Mutating a minibinder against an NFACT domain protein

The target is an NFACT RNA-binding domain-containing protein from a viral metagenome.

Target sequence: MKKIPRYIESLKSDVIFEVGENAEENFQIIDHSVFTPDDLWFHVQGFSSCHVIAKIHGMELTKKQIHQVVTQGCMLAKQYSRYSYMVNLVVIYTKIKNIKKTDIVGRVYSKEVKSRIL

Starting binder sequence: MSFLAALRALDLGDGKLTPEQEEALFEIIAEYIRRIPDRAERRQQEADLREMRRQARAARGNPNAWRFVPN

Folding the sequences together gives this model.
Amino acid sequence: MKKIPRYIESLKSDVIFEVGENAEENFQIIDHSVFTPDDLWFHVQGFSSCHVIAKIHGMELTKKQIHQVVTQGCMLAKQYSRYSYMVNLVVIYTKIKNIKKTDIVGRVYSKEVKSRIL
Amino acid sequence: MSFLAALRALDLGDGKLTPEQEEALFEIIAEYIRRIPDRAERRQQEADLREMRRQARAARGNPNAWRFVPN
């Protein structure tokens, strides 16, 4: 698991992102957000890949600040994926409260997802 | 307009794909998965994609429906 700070200009501060590097770590970072349901979860659409979680729960962010956080989270999801070479990769994101684990480690159900193309 | 150009327009809307755009995206994903050299990984990702497509079709029109995400 990686913990990666990214500077958010409109916030003038770093936001911490957690990156799971295998199925077990992907569940571990979800467990880290059990009591922080407003953290943002990111994943490359359609492929088995890393999970990324922005640790933003409890932060009262403006729409601009949320947009910048989402940009960084999507870039990290692409960067740590095997698909970083792709043009127009789709990354989905939603709040952790909209993520549920399955019985198979690393696999989740999601709802209320939004998408960005990178 | 190509499929990729239509996906770029996604950022100008509400961030959601139409059912037609979603199916086209799934076909592109399938092409990339078929090129995975490791047979066990490829077969697992093909199975995951099939389940994801099945659930996406079943959830059309329901924003509260849970959808499968591969590892």

All structures and outcomes here are computed predictions about the interface, and none has been checked by experiment.

The first trial, with the starting binder as the template, puts threonine in place of Trp66 and is predicted to weaken binding greatly. From a binder loop, the tryptophan lies against the target's Asn98, Ile99, Lys100, Tyr109, Ser110 and Lys111. With threonine, no reliable bound arrangement emerges. A broad ring suits a surface built partly of tyrosine and the hydrocarbon stems of lysines, and threonine is probably too small to cover it.

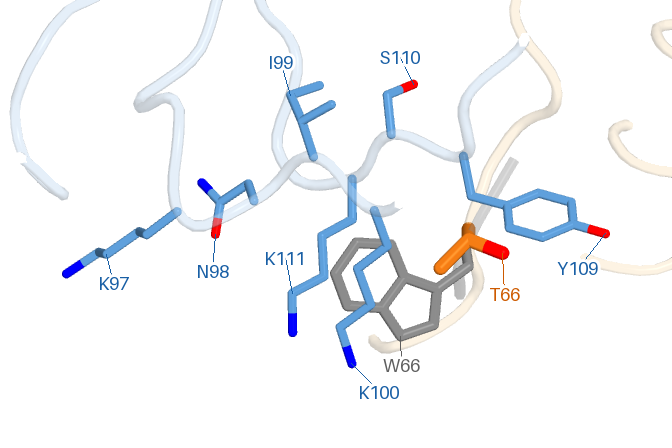
Threonine (orange) in place of Trp66 (gray), with target residues in blue, including Asn98, Lys100, Tyr109 and Lys111. Each close-up shows one of several predicted models, with close polar atoms joined by dashes; only those that persist from model to model count as bonds in the text.

Aspartate in place of Glu41, in the binder's third helix, is expected to enhance affinity substantially. Both acids form a salt bridge with the target's Arg82, but aspartate does so with a shorter, less flexible side chain, which may seat the helix more favorably. Elsewhere, binder Asn71 gains a hydrogen bond to target Ser48 and binder Pro70 meets target Gly46, while a backbone hydrogen bond between binder Gly15 and target Ser115 is lost. This variant becomes the template.

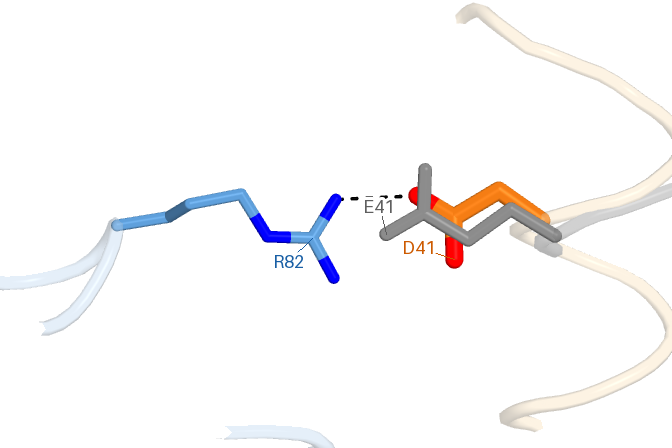
Aspartate in place of Glu41, with the target's Arg82.

With tyrosine in place of Met52, also in the third helix, the modelled interface deteriorates sharply. Methionine rests on the target's Gly46, where the absence of a side chain lets a flexible partner approach the backbone. The tyrosine variant cannot be positioned with confidence, so it is only an inference that the rigid ring lacks room. Methionine stays.

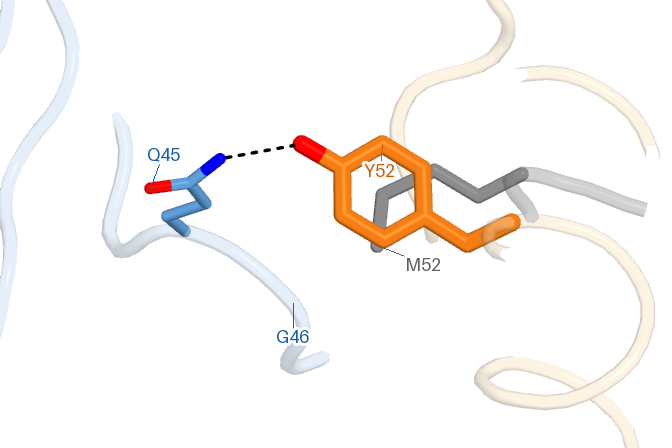
Tyrosine in place of Met52, with the target's Gln45 and Gly46.

Alanine in place of Asp11, in the first helix, is predicted to improve binding. The aspartate has no lasting partner on the target, whereas alanine fits against target Gln45. Nearby contacts rearrange: binder Phe3 reaches target Phe47 and binder Leu4 reaches target Val90 and Ile117, while binder Leu7 leaves Ile117 and binder Arg8 loses its hydrogen bond to target Asn88. Alanine favors a helix and is easier to bury than a charge, and either property could contribute. The mutation joins Asp41 in the template.

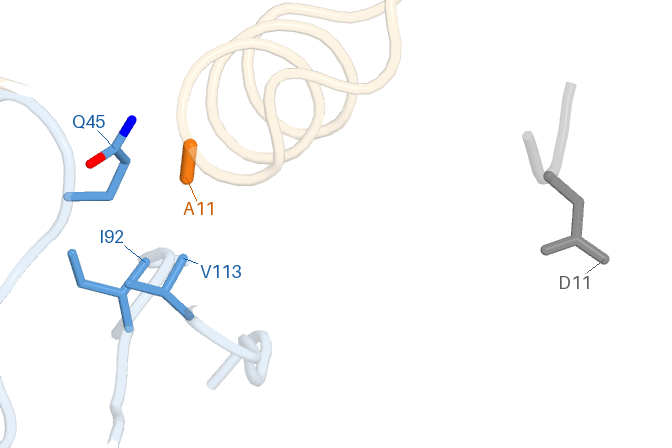
Alanine in place of Asp11, with the old binder overlaid on the new pose and the target's Gln45, Ile92 and Val113.

Asparagine in place of Ile36 is expected to hurt considerably. The isoleucine, in the loop after the binder's second helix, leans on the target's Arg82, the same residue that pairs with binder Asp41. Asparagine keeps no regular contact with the target, and in the third helix the binder's Gln45 comes away from target Ser48. A nonpolar side chain here may help to brace both the arginine and the adjoining helix.

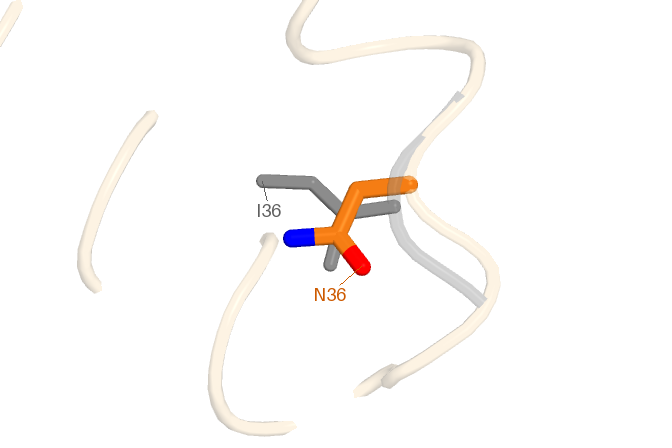
Asparagine in place of Ile36, with the old binder overlaid on the new pose and no target residue near enough to draw.

Threonine in place of Ile36 is predicted to impair binding severely. It branches as isoleucine does, but is shorter and polar, and the contact with target Arg82 again disappears. Farther away, binder Leu4 and Leu7 lose touch with target Val90. Together, the two substitutions suggest that this position needs hydrocarbon bulk, and the template keeps isoleucine.

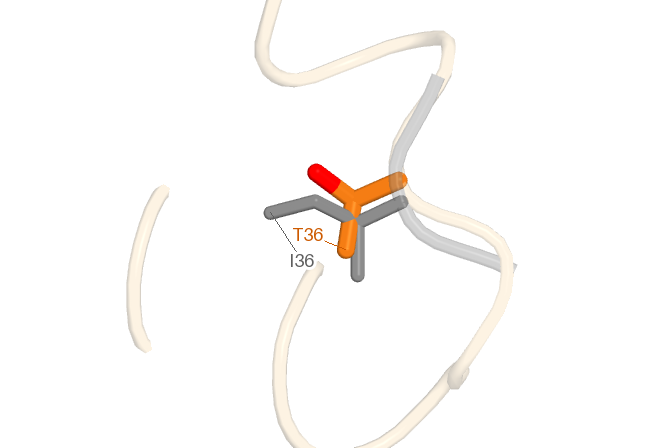
Threonine in place of Ile36, with the old binder overlaid on the new pose and no target residue within drawing range.

The next trial puts tyrosine in place of Phe68, in the binder's strand, and is expected to reduce affinity markedly. Phenylalanine sits among the target's Thr102, Arg107 and Tyr109. Tyrosine stays against Arg107 and Tyr109 and adds a hydrogen bond to the arginine, but gives up Thr102, and first-helix contacts are reshuffled. The hydroxyl may force the ring into a poorer position, a cost that a new hydrogen bond need not repay.

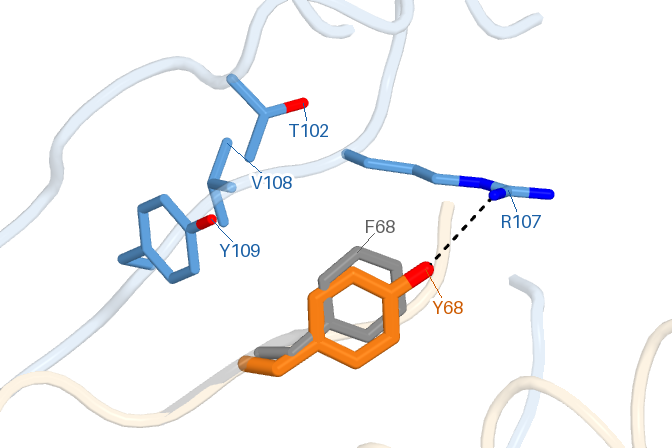
Tyrosine in place of Phe68, with the target's Thr102, Arg107, Val108 and Tyr109.

Alanine in place of Leu4, in the first helix, is predicted to strengthen binding. Leucine touches the target's Asn88, Val90 and Ile117; alanine retains Asn88 and Ile117, and binder Arg8 also parts from Val90. These losses do not by themselves explain a gain, though a small side chain may let the helix settle more comfortably against the target's strands. Ala4 is carried forward with Ala11 and Asp41.

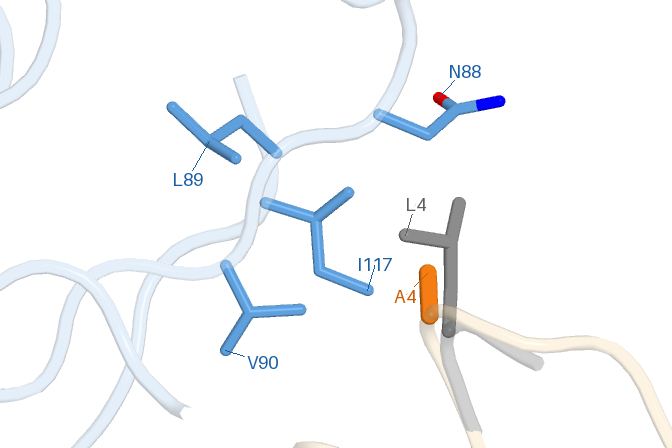
Alanine in place of Leu4, with the target's Asn88, Leu89, Val90 and Ile117.

Histidine in place of Tyr32 makes the modelled interface deteriorate greatly. From the second helix, tyrosine nestles into a hydrophobic cluster formed by the target's Phe47, Tyr83 and Met86. Histidine exchanges that packing for a hydrogen bond to Tyr83, and binder Ala4 loses its partners. The smaller, more polar ring seems a poor match for an aromatic and sulfur-containing patch.

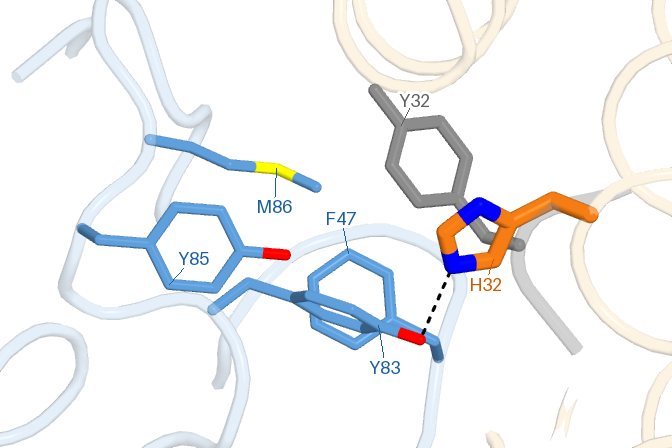
Histidine in place of Tyr32, with the target's Phe47, Tyr83, Tyr85 and Met86.

Valine in place of Arg67, in the strand, is expected to hurt badly. Either residue pairs through its backbone with the target's Ser110, and valine is generally at home in strands, so the local contacts offer no explanation. The visible changes are distant: binder Phe3 and Ala4 lose contacts, while binder Leu25 and Ile29 gain some. Arginine remains in the template.

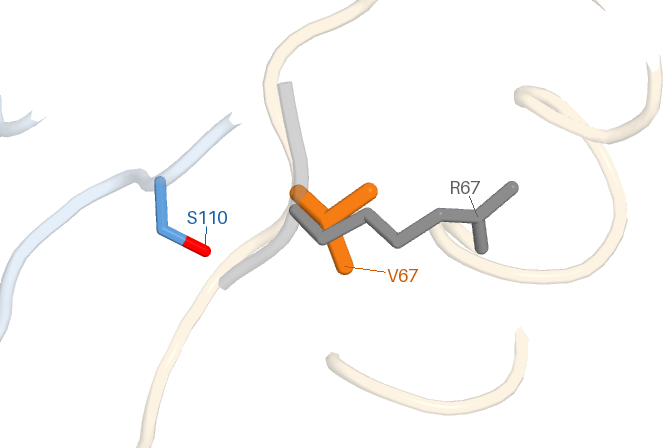
Valine in place of Arg67, with the target's Ser110.

With methionine in place of Asp48, binding is predicted to weaken a great deal. This third-helix aspartate forms a hydrogen bond with the target's Ser48 and a salt bridge with its Arg107. Methionine, being uncharged, only grazes them. Although new hydrogen bonds appear elsewhere, including one from binder Asn71 to Arg107, they apparently cannot replace a carboxylate set between a hydroxyl and a positive charge.

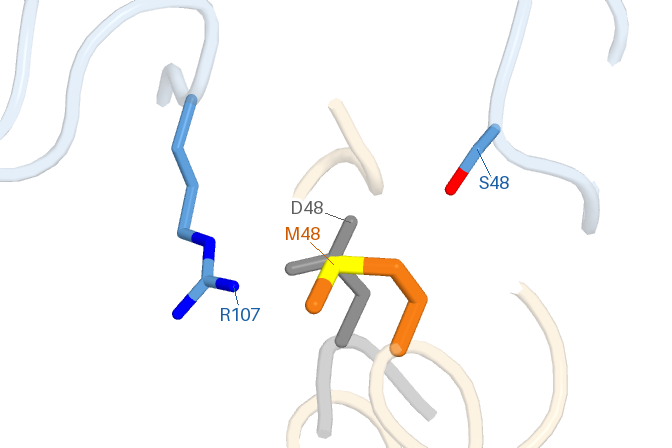
Methionine in place of Asp48, with the target's Ser48 and Arg107.

Arginine in place of Gln44, one turn earlier in that helix, leaves predicted binding essentially unchanged. Both side chains merely brush the target's Arg107, and the loss of a contact between binder Gln55 and target Tyr109 has little apparent cost. The position is probably too peripheral for the added charge to matter. The template keeps glutamine.

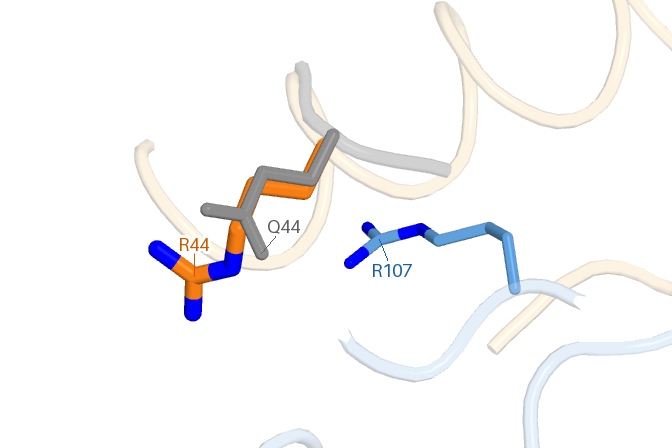
Arginine in place of Gln44, with the target's Arg107.

Aspartate in place of Val69 is expected to reduce affinity steeply. This strand valine fits against the target's Trp41, His43 and Val108 and pairs with the backbone of Val108. Aspartate preserves most of this and adds a hydrogen bond to target Ser110, but loses His43, while the first helix changes partners. The likely penalty is that of stripping water from a charge to lay it on a largely nonpolar surface.

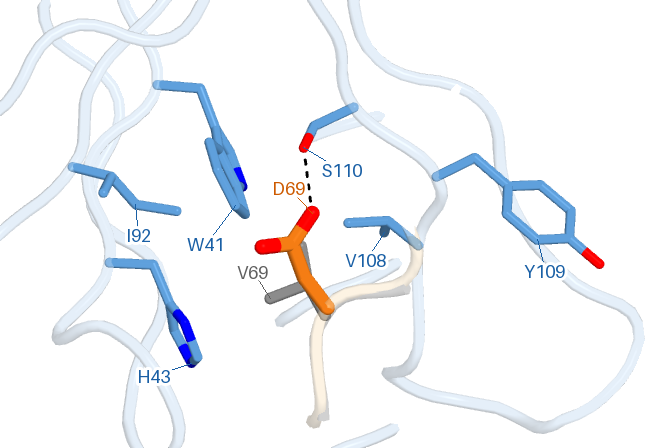
Aspartate in place of Val69, with target residues including Trp41, His43, Val108 and Ser110.

Tyrosine in place of Arg8, in the first helix, is predicted to impair binding heavily. Arginine donates a hydrogen bond to the target's Ser115 and lies along its Ile117. Tyrosine finds no stable partner, and binder Phe3 and Ala4 lose contacts as well. A stiff ring presumably cannot follow the path taken by the flexible arginine.

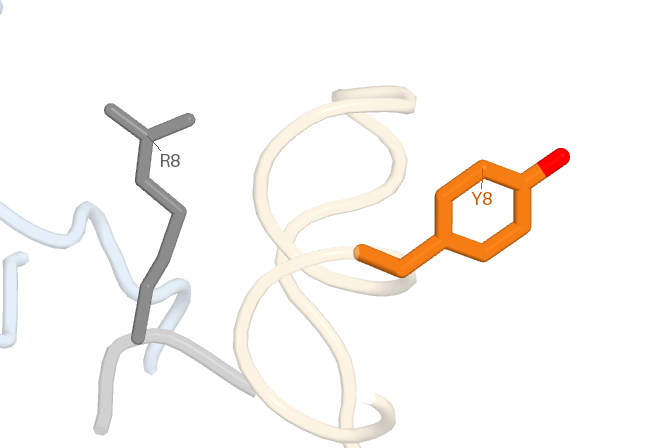
Tyrosine in place of Arg8, with the old binder overlaid on the new pose and no target residue close enough to show.

Tyrosine in place of Trp66 is expected neither to help nor to hurt appreciably. The smaller ring no longer reaches the target's Asn98 and Ile99, but still covers its Lys100, Tyr109, Ser110 and Lys111. Set beside the threonine trial, this suggests that an aromatic face matters more than the full width of tryptophan. Trp66 is retained.

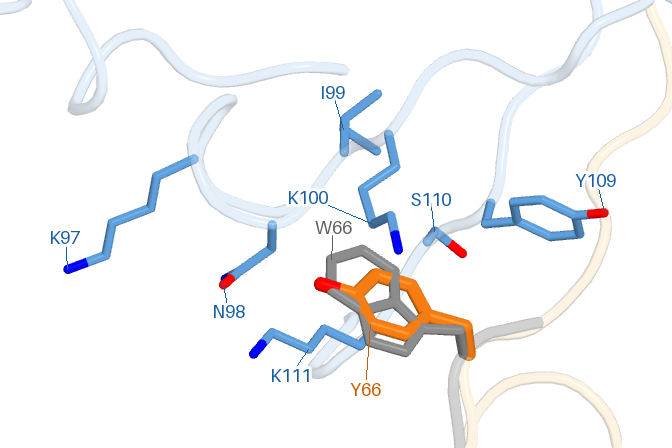
Tyrosine in place of Trp66, with target residues including Asn98, Lys100, Tyr109 and Lys111.

When arginine is put in place of Ala4, the modelled interface deteriorates markedly. Alanine sits against the target's Asn88 and Ile117, whereas arginine makes only glancing contact with target Val87 and Asn88. With alanine preferred to both leucine and arginine, the site appears to suit a compact side chain.

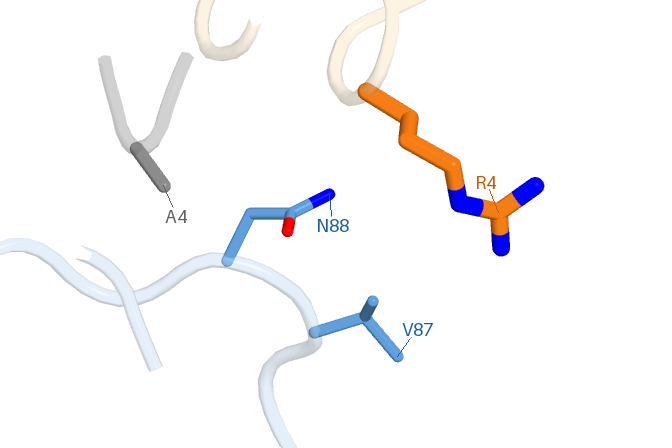
Arginine in place of Ala4, with the old binder overlaid on the new pose and the target's Val87 and Asn88.

Glutamate in place of Leu7, in the first helix, is predicted to weaken binding severely. Leucine presses against the target's Gln45 and Val90, and its backbone forms a hydrogen bond with that glutamine. Glutamate does little more than skim target Ile117, and the binder shifts, taking its Phe3 from target Phe47 over to Asn88 and Ile117. A charge at this packing position probably unseats the helix.

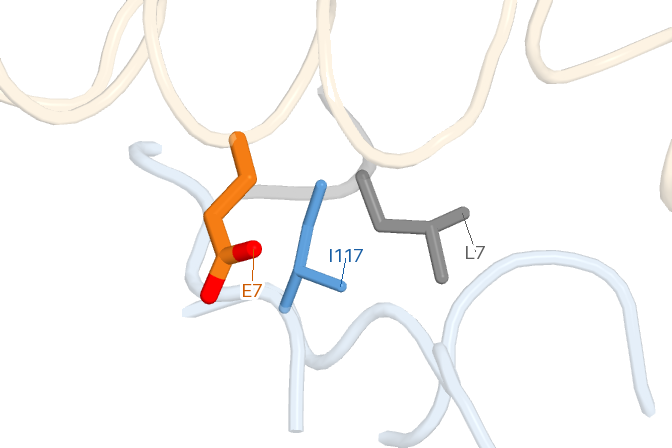
Glutamate in place of Leu7, with the old binder overlaid on the new pose and the target's Ile117.

Glutamine in place of Arg8 is expected to reduce affinity greatly. Yet it keeps the hydrogen bond to target Ser115 and the contact with Ile117, and adds target Val90. Binder Gln55 leaves target Tyr109, but that also happens with the neutral Arg44 mutation, so the contacts do not account for the result. Arginine's charge or reach may be what both glutamine and tyrosine lack.

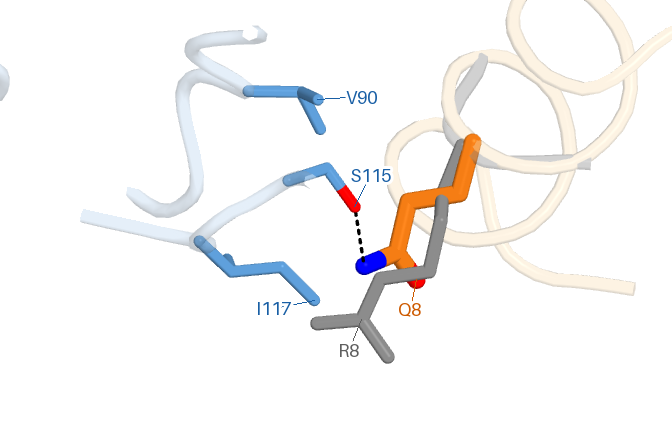
Glutamine in place of Arg8, with the target's Val90, Ser115 and Ile117.

The best design overall carries alanine in place of Leu4, alanine in place of Asp11 and aspartate in place of Glu41. It is predicted to bind far better than the starting binder, and its interface is modelled with confidence.

Final binder sequence: MSFAAALRALALGDGKLTPEQEEALFEIIAEYIRRIPDRADRRQQEADLREMRRQARAARGNPNAWRFVPN

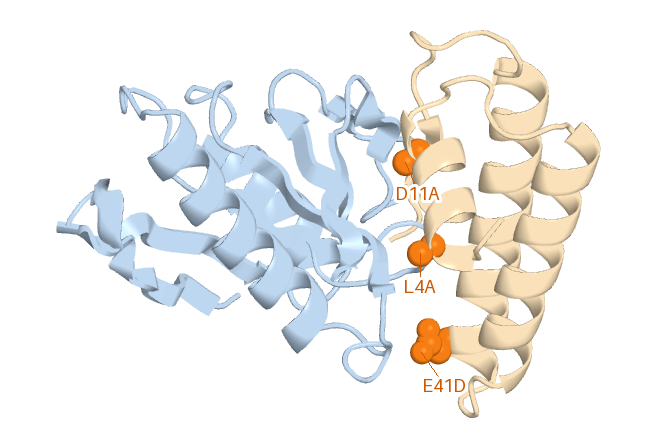
The whole final complex, with the target in pale blue, the binder in pale orange and the side chains of Ala4, Ala11 and Asp41 as orange spheres.

The predictions favor a binder whose C-terminal strand pairs, through Arg67 and Val69, with the backbone of the target's Ser110 and Val108. Around that pairing, the binder does best with an aromatic ring at 66, arginine over valine at 67, phenylalanine over tyrosine at 68 and a nonpolar side chain at 69. Its Pro70 and Asn71 add hydrogen bonds around target His43, though no trial tests them.

On the binder's helices and their connecting loop, the predictions favor acids facing the target's arginines, with Asp41 at Arg82 and Asp48 at Arg107. They also favor a large aromatic residue at 32 for the patch around target Phe47, hydrophobic side chains at 7 and 36, flexible methionine at 52, small residues at 4 and 11, and arginine at 8. They disfavor a bulky ring against target Gly46, a long charged side chain at 4, and polar groups in place of nonpolar packing, even when the exchange brings a new hydrogen bond.